The target, an Hsp20/alpha crystallin family protein from an unclassified Haladaptatus: MNKSRSDTDLHVARYEYESGWVVAVDLLELAIDTEYVTVDYLEEEAVIGIDTPTLKTEIDLTLPEQEAEHRFNNGVLVIKNVT

The starting binder, a 126-residue nanobody: QVQLVESGGGLVQAGDSLRLSCAASGRNSSRHDIGWFRQALGKEREFVAVITRYFGDAYYTDSVKGRFTISRDNAKNTVYLQMNSLKPEDTAVYYCARLVRVIVIDDNLFVSADYWGQGTQVTVSS

The site is mostly β-strand, running from target T38 to D60. It is rich in acids, including D40, E43, E45, D51, E58 and D60, with a nonpolar patch at L42, V47 and G49. The binder's CDR2 lies around target E58, while CDR3 makes backbone hydrogen bonds along target T54 to T57. Numbering is sequential along each chain and follows no antibody scheme. All structures and binding outcomes here are computed predictions, not measurements.

## Mutant 1: CDR1 and CDR3

We begin with D33→H/V104→M/S112→Y. Binder D33 sits near the like-charged target E58, V104 pairs its backbone with target K56, and S112 grazes target S4. If these replacements are made, binding is predicted to be far poorer than for the starting design, which remains the current lead. No reliable pose emerges, so contacts cannot tell us why.

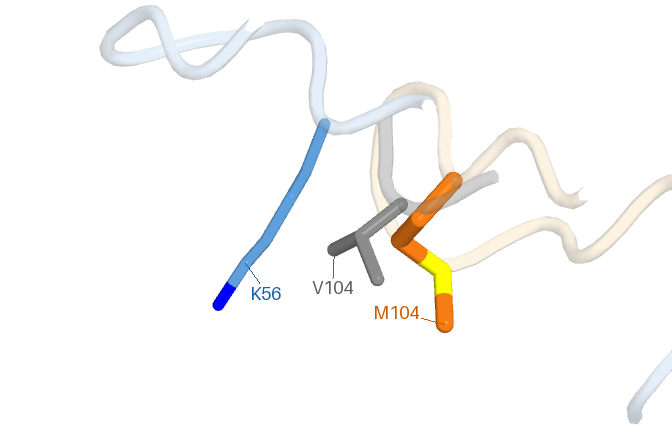
V104→M beside target K56, with the old side chain gray, the new one orange and target residues blue. In every panel, a dashed line is a polar contact in that particular model; the text goes by what most predictions agree on, which may be fewer bonds.

## Mutant 2: smaller side chains

Next is F55→L/I103→T/S112→A. Binder F55 covers target G49, I50, D51 and K56, I103 rests on target T57, and S112 is peripheral. The mutant is predicted to engage the target less strongly than the current lead. Its placement is uncertain, though leucine may cover the shallow surface at target G49 less well than a flat ring.

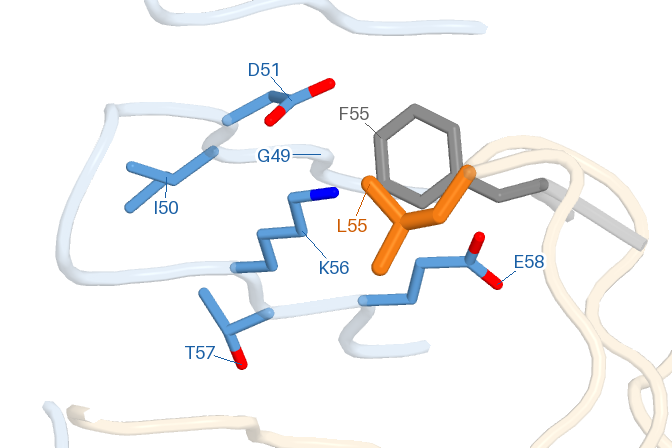
F55→L against target G49, I50, D51 and K56 to E58.

## Mutant 3: three acids and a glycine

In N28→D/R101→E/D106→G/S112→D, binder R101 starts out salt-bridged to target D9 and D106 backbone-paired with target T54; N28 and S112 brush target E45 and S4, respectively. The computed result for binding is a large loss relative to the current lead. There is no dependable pose, but repulsion between the added acids and an acidic target is plausible.

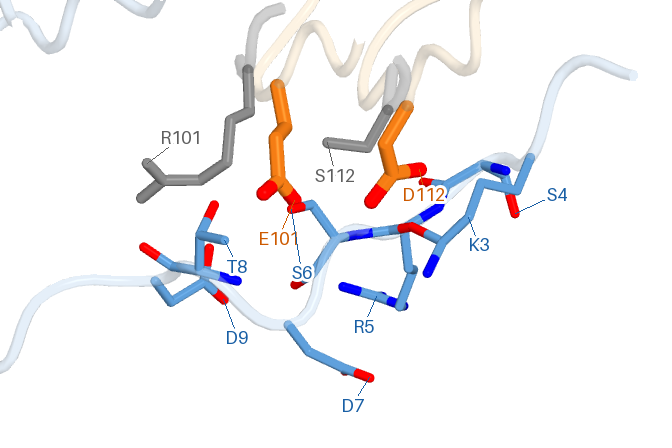
R101→E and S112→D, laid onto the earlier pose beside target K3 to D9.

## Mutant 4: the nonpolar residues of CDR3

V104→Q/F110→D/V111→D alters the backbone partner of target K56, a phenylalanine without lasting contacts, and a valine that skims target N2 to S4. The forecast on the target: probable impairment, and a large one. The binder finds no settled position. Added negative charge or a disturbed CDR3 conformation could be responsible.

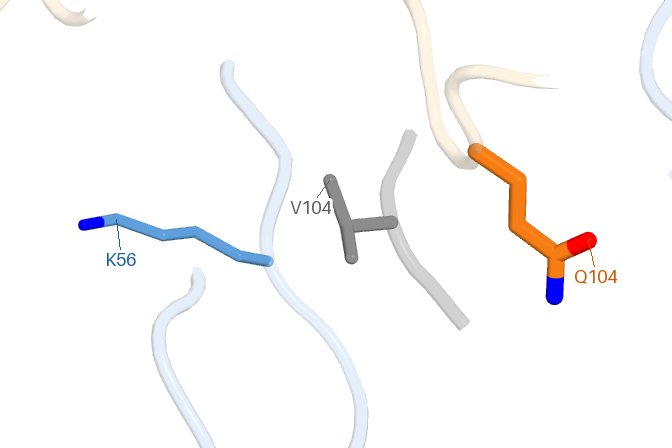
V104→Q next to target K56.

## Mutant 5: the CDR2 rings and position 104

Y54→H/F55→V/V104→E changes both adjacent CDR2 aromatics and the partner of target K56. Binder Y54 hydrogen-bonds to target T38 and D40 and lies on target V47, while F55 covers target G49 to D51. The prediction is that this leaves the binder holding far less tightly than the current lead. Without a trustworthy pose, I can only suspect lost packing and the extra acid.

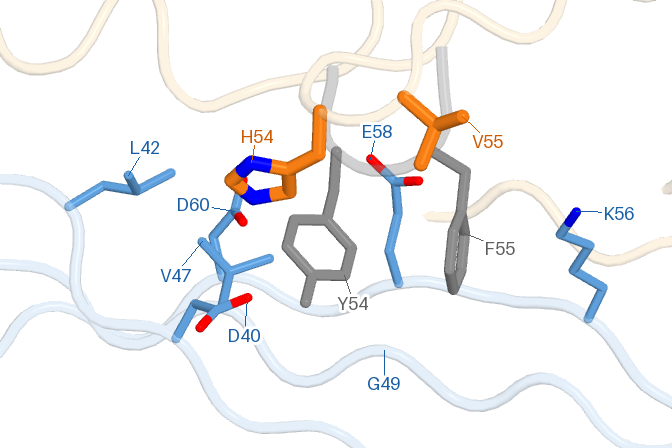
Y54→H and F55→V, superposed on the earlier pose near target D40, V47, G49, K56 and E58.

## Mutant 6: tryptophan and two leucines

Now take R53→W/Y54→L/I103→L. Binder R53 forms a salt bridge with target D60, Y54 bonds to target T38 and D40, and I103 leans on target T57. With these replacements, binding is expected to be poorer than the current lead's. The geometry is unresolved, but tryptophan cannot supply the charge, nor leucine the hydroxyl, which may matter.

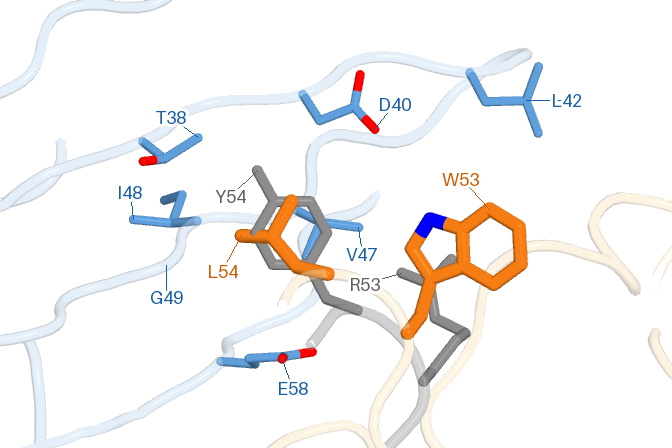
R53→W and Y54→L among target T38, D40, L42, V47 and E58.

## Mutant 7: three new rings

R31→Y/V104→Y/I105→H replaces an arginine bridging target E43 and E45, the valine paired with target K56, and an isoleucine lightly touching target T8, T54 and L55. This mutant is modelled as engaging the target less strongly than the current lead, still the starting design. No clear pose results; losing the salt bridges is one possible cause.

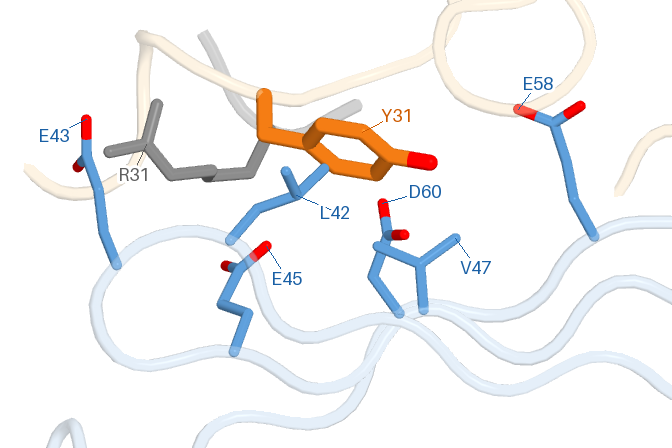
R31→Y, placed on the earlier pose near target L42, E43 and E45.

## Mutant 8: three charges removed

In D33→N/D57→Y/R101→S, binder D33 is the acid beside target E58, while D57 and R101 form salt bridges with target K56 and D9, respectively. The computed result is a gain in binding, and this mutant becomes the current lead.

The pose shifts. Binder N33 hydrogen-bonds to target E58, Y57 bonds to target D51 and lies against it and K56, and S101 makes only glancing contact. In CDR1, R31 lets go of target E45, N28 and H32 take it up, and R27 bridges to target E43. Removing two acids from an acidic interface probably outweighs the lost salt bridges, although the replacements cannot be credited separately.

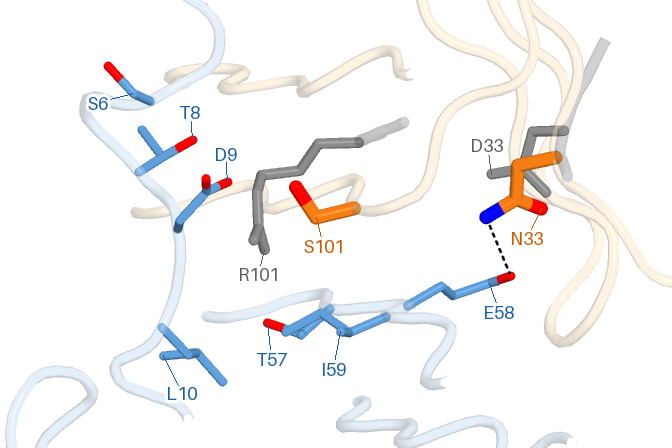
R101→S and D33→N with target S6, D9, T57, E58 and I59.

## Mutant 9: one position in each loop

Next comes N28→T/Y54→I/I103→T. In the new pose, binder N28 rests on target E45, Y54 covers target T38, D40, V47 and E58, and I103 only skims target T8, T57 and their neighbors. The prediction on the target: probable improvement, so all three are carried forward.

Binder I54 keeps the tyrosine's contacts, and T103 settles against target T8 and T57, hydrogen-bonding to the latter. Binder R53 gains a bridge to target D40 and, along with H32, reaches target L42. Meanwhile binder T28 is disengaged, R27 and R98 lose salt bridges, and N33 loses its hydrogen bond. A closer fit along the strands may more than compensate.

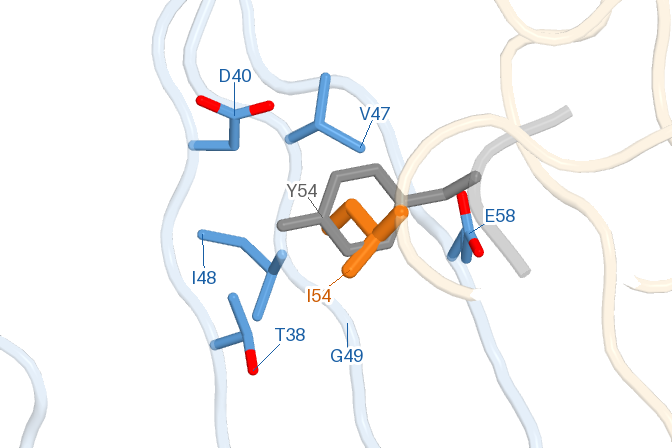
Y54→I over target T38, D40, V47, G49 and E58.

## Mutant 10: position 32 and CDR3

H32→E/D106→L/L109→Q changes a histidine that touches target L42 and hydrogen-bonds to target E45, the backbone partner of target T54, and a leucine with no stable contact. In the model, this leaves the binder holding less tightly than the current lead.

Binder E32 now faces target E45 and D60, making repulsion a likely cause. Binder L106 touches target T54 but loses the backbone bond, and Q109 stays clear.

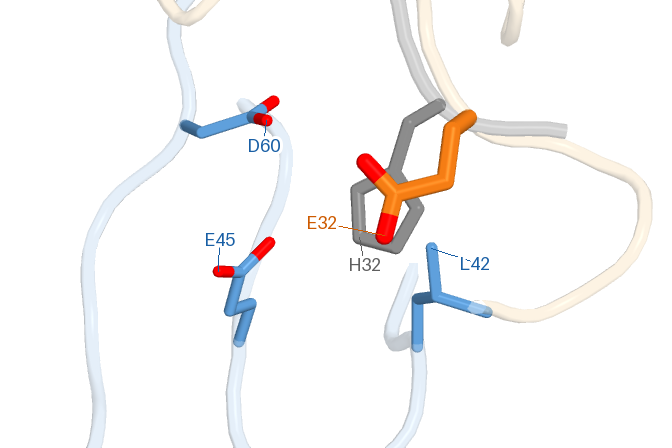
H32→E near target L42, E45 and D60.

## Mutant 11: two alanines and a phenylalanine

In N33→A/V100→A/N108→F, binder N33 lightly touches target V47, E58 and D60, V100 pairs its backbone with target D60, and N108 has no steady partner. If these replacements are made, binding is predicted to be poorer than the current lead's.

Binder A33 loses contact, A100 keeps the backbone bond, and F108 finds nothing. Such small differences do not really explain the result.

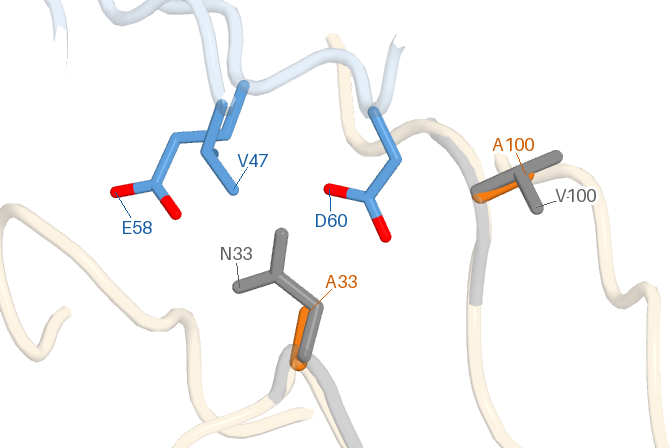
V100→A and N33→A beside target V47, E58 and D60.

## Mutant 12: redistributing charge

N33→K/I105→E/D106→F/S112→R revisits the asparagine near target E58 and D60. Binder I105 grazes target T8, T54 and L55, D106 is backbone-paired with target T54, and S112 has no lasting contact. The mutant is predicted to engage the target more strongly than the current lead, and takes its place.

Binder K33 lies along target E58 and forms a salt bridge with D60. Binder F106 keeps the backbone bond and adds packing against target T54, E105 rests on target L55, and R112 just reaches target D9. Better charge matching and extra packing could both contribute.

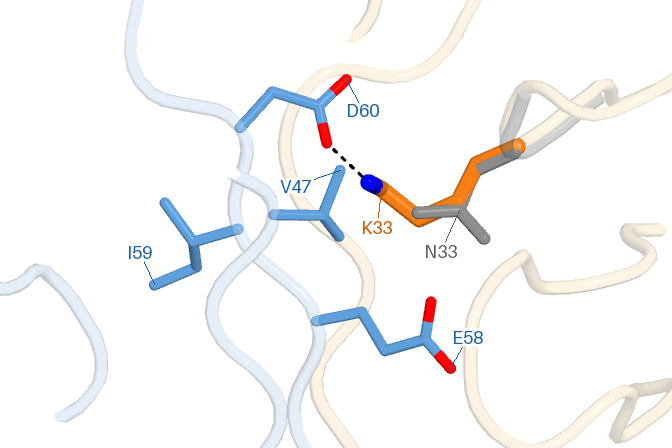
N33→K with target V47, E58, I59 and D60.

## Mutant 13: CDR2 and position 27

Consider R27→N/T52→F/R53→K/I54→N. Binder R27 and R53 bridge to target E44 and D40, respectively, T52 hydrogen-bonds to target E58, and I54 covers target T38, D40, V47 and E58. The computed result is a large loss of binding relative to the current lead.

Binder K53 preserves the arginine's contacts, but N27 disengages, and N54 gives up target T38 and D40 while bonding to the backbone of target V47. Neither binder F52 nor F55 hydrogen-bonds to target E58 now. I suspect this loosened grip around the glutamate matters most.

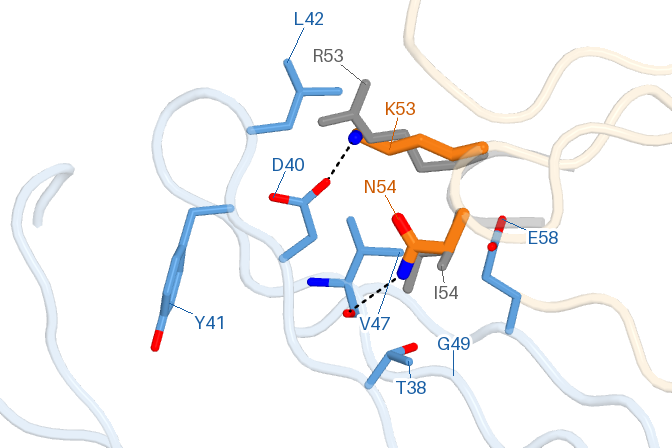
I54→N and R53→K among target T38, D40, L42, V47 and E58.

## Mutant 14: position 55 and CDR3

In F55→Y/S101→G/V104→F, binder F55 lies across target G49 to D51 and makes a backbone hydrogen bond to target E58. Binder S101 brushes target D9, E58 and I59, and V104 pairs with target K56. The forecast against the current lead: probable impairment, by a wide margin.

Binder Y55 bonds to target T38 and the G49 backbone, but loses target I50 and the bond to E58. The hydroxyl may pull the ring out of place. Contacts at G101 and F104 change little, though either could unsettle CDR3.

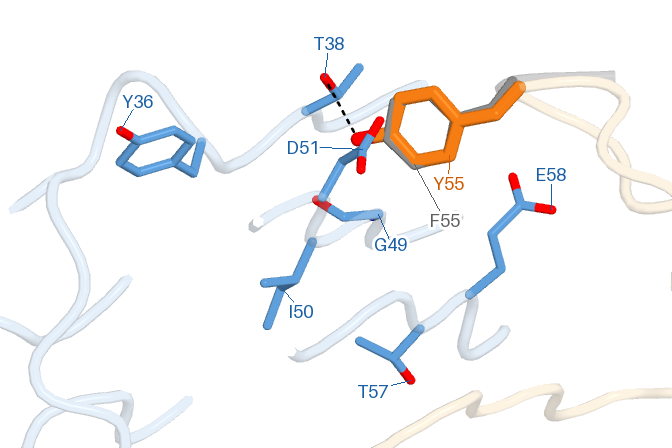
F55→Y near target T38, G49, I50, D51 and E58.

## Mutant 15: neutral polar residues

K33→S/R53→Y/F106→N replaces the salt-bridge partners of target D60 and D40, plus the ring resting on target T54. By prediction, this leaves the binder holding about as tightly as the current lead, which is retained.

Binder Y53 hydrogen-bonds to target D40 and keeps its contact with V47 and its backbone bond to E58. Binder N106 still pairs with target T54, S33 merely grazes target E58, and V100 gains packing against target D60. These contacts may offset the missing salt bridges, including that from binder R27 to target E44.

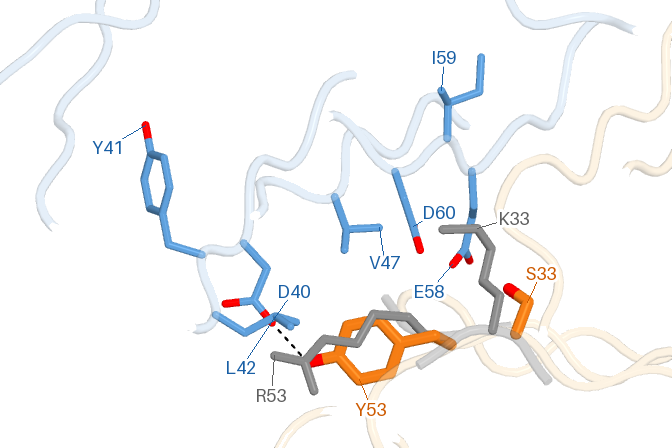
R53→Y and K33→S with target D40, L42, V47, E58 and D60.

## Mutant 16: four CDR2 positions

In T52→D/I54→Y/F55→Y/G56→I, binder T52, I54 and F55 all start out hydrogen-bonded to target E58 and packed against it, while G56 just brushes it. If these replacements are made, binding is expected to be far poorer than the current lead's.

Binder D52 puts a carboxylate beside target E58, Y54 has only a hydrogen bond to target D40, and Y55 and I56 make no stable contact. Repulsion and added bulk probably displace the loop, despite a new bridge from binder R53 to target E58.

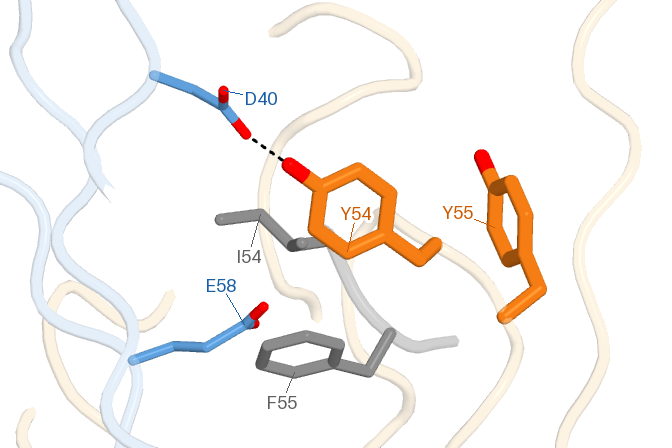
I54→Y and F55→Y near target D40 and E58, with the old binder laid onto the new pose.

## Mutant 17: two glycines and a threonine

T52→G/L99→G/S101→T changes the threonine bonded to target E58, a leucine that skims target D60, and a serine loosely touching target D9, E58 and I59. The mutant is predicted to engage the target far less strongly than the current lead. It cannot be placed reliably, so a lost hydrogen bond and floppier loops are only conjectures.

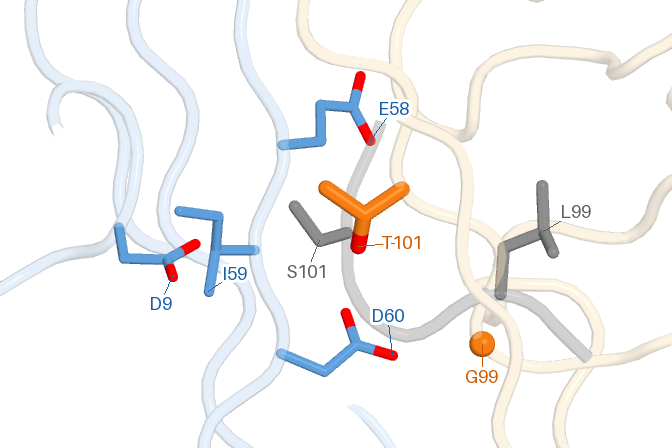
S101→T and L99→G, overlaid on the earlier pose beside target D9 and E58 to D60.

## What the target wants

The best design is mutant 12, predicted to bind far better than the start. It carries N28→T/D33→K/Y54→I/D57→Y/R101→S/I103→T/I105→E/D106→F/S112→R, and its interface is modelled with confidence.

Its sequence: QVQLVESGGGLVQAGDSLRLSCAASGRTSSRHKIGWFRQALGKEREFVAVITRIFGYAYYTDSVKGRFTISRDNAKNTVYLQMNSLKPEDTAVYYCARLVSVTVEFDNLFVRADYWGQGTQVTVSS

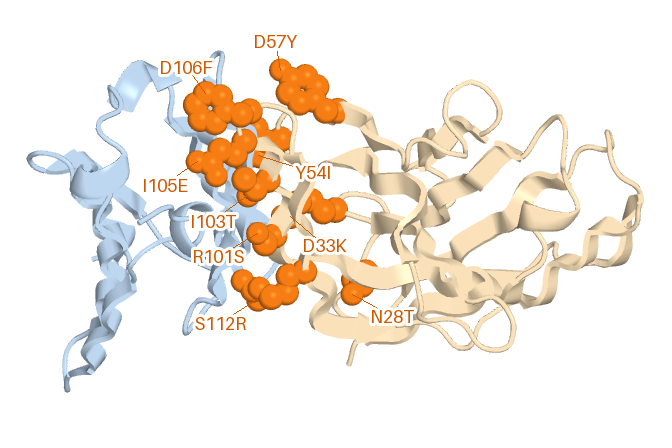
The final complex, with the target pale blue, the binder pale orange and side chains that differ from the start as orange spheres.

Every mutant combines several replacements, so preferences at single positions are inferences. The predictions favor a CDR2 fitted closely around target E58: a small hydroxyl at binder T52, a branched nonpolar I54 over target V47, an unsubstituted ring at F55 over target G49, and Y57 against target D51 and K56. Binder position 53 appears to accept arginine or tyrosine, both able to bond to target D40 and cover V47.

They also favor a CDR3 that runs along the target like an extra strand, with binder V100, V102, V104 and F106 backbone-paired to target D60, E58, K56 and T54. Valine suits that extended shape, as does binder T103, which adds a hydrogen bond to target T57. Facing the target's acids, neutral polar or basic residues are preferred, as at binder H32 and K33, though individual salt bridges seem exchangeable.

The predictions argue against acids at binder positions 32, 33 and 52, although one is accommodated at 105. They also discourage disturbing binder T52, F55 or V104, since every mutant that replaces any of them is computed to bind less well.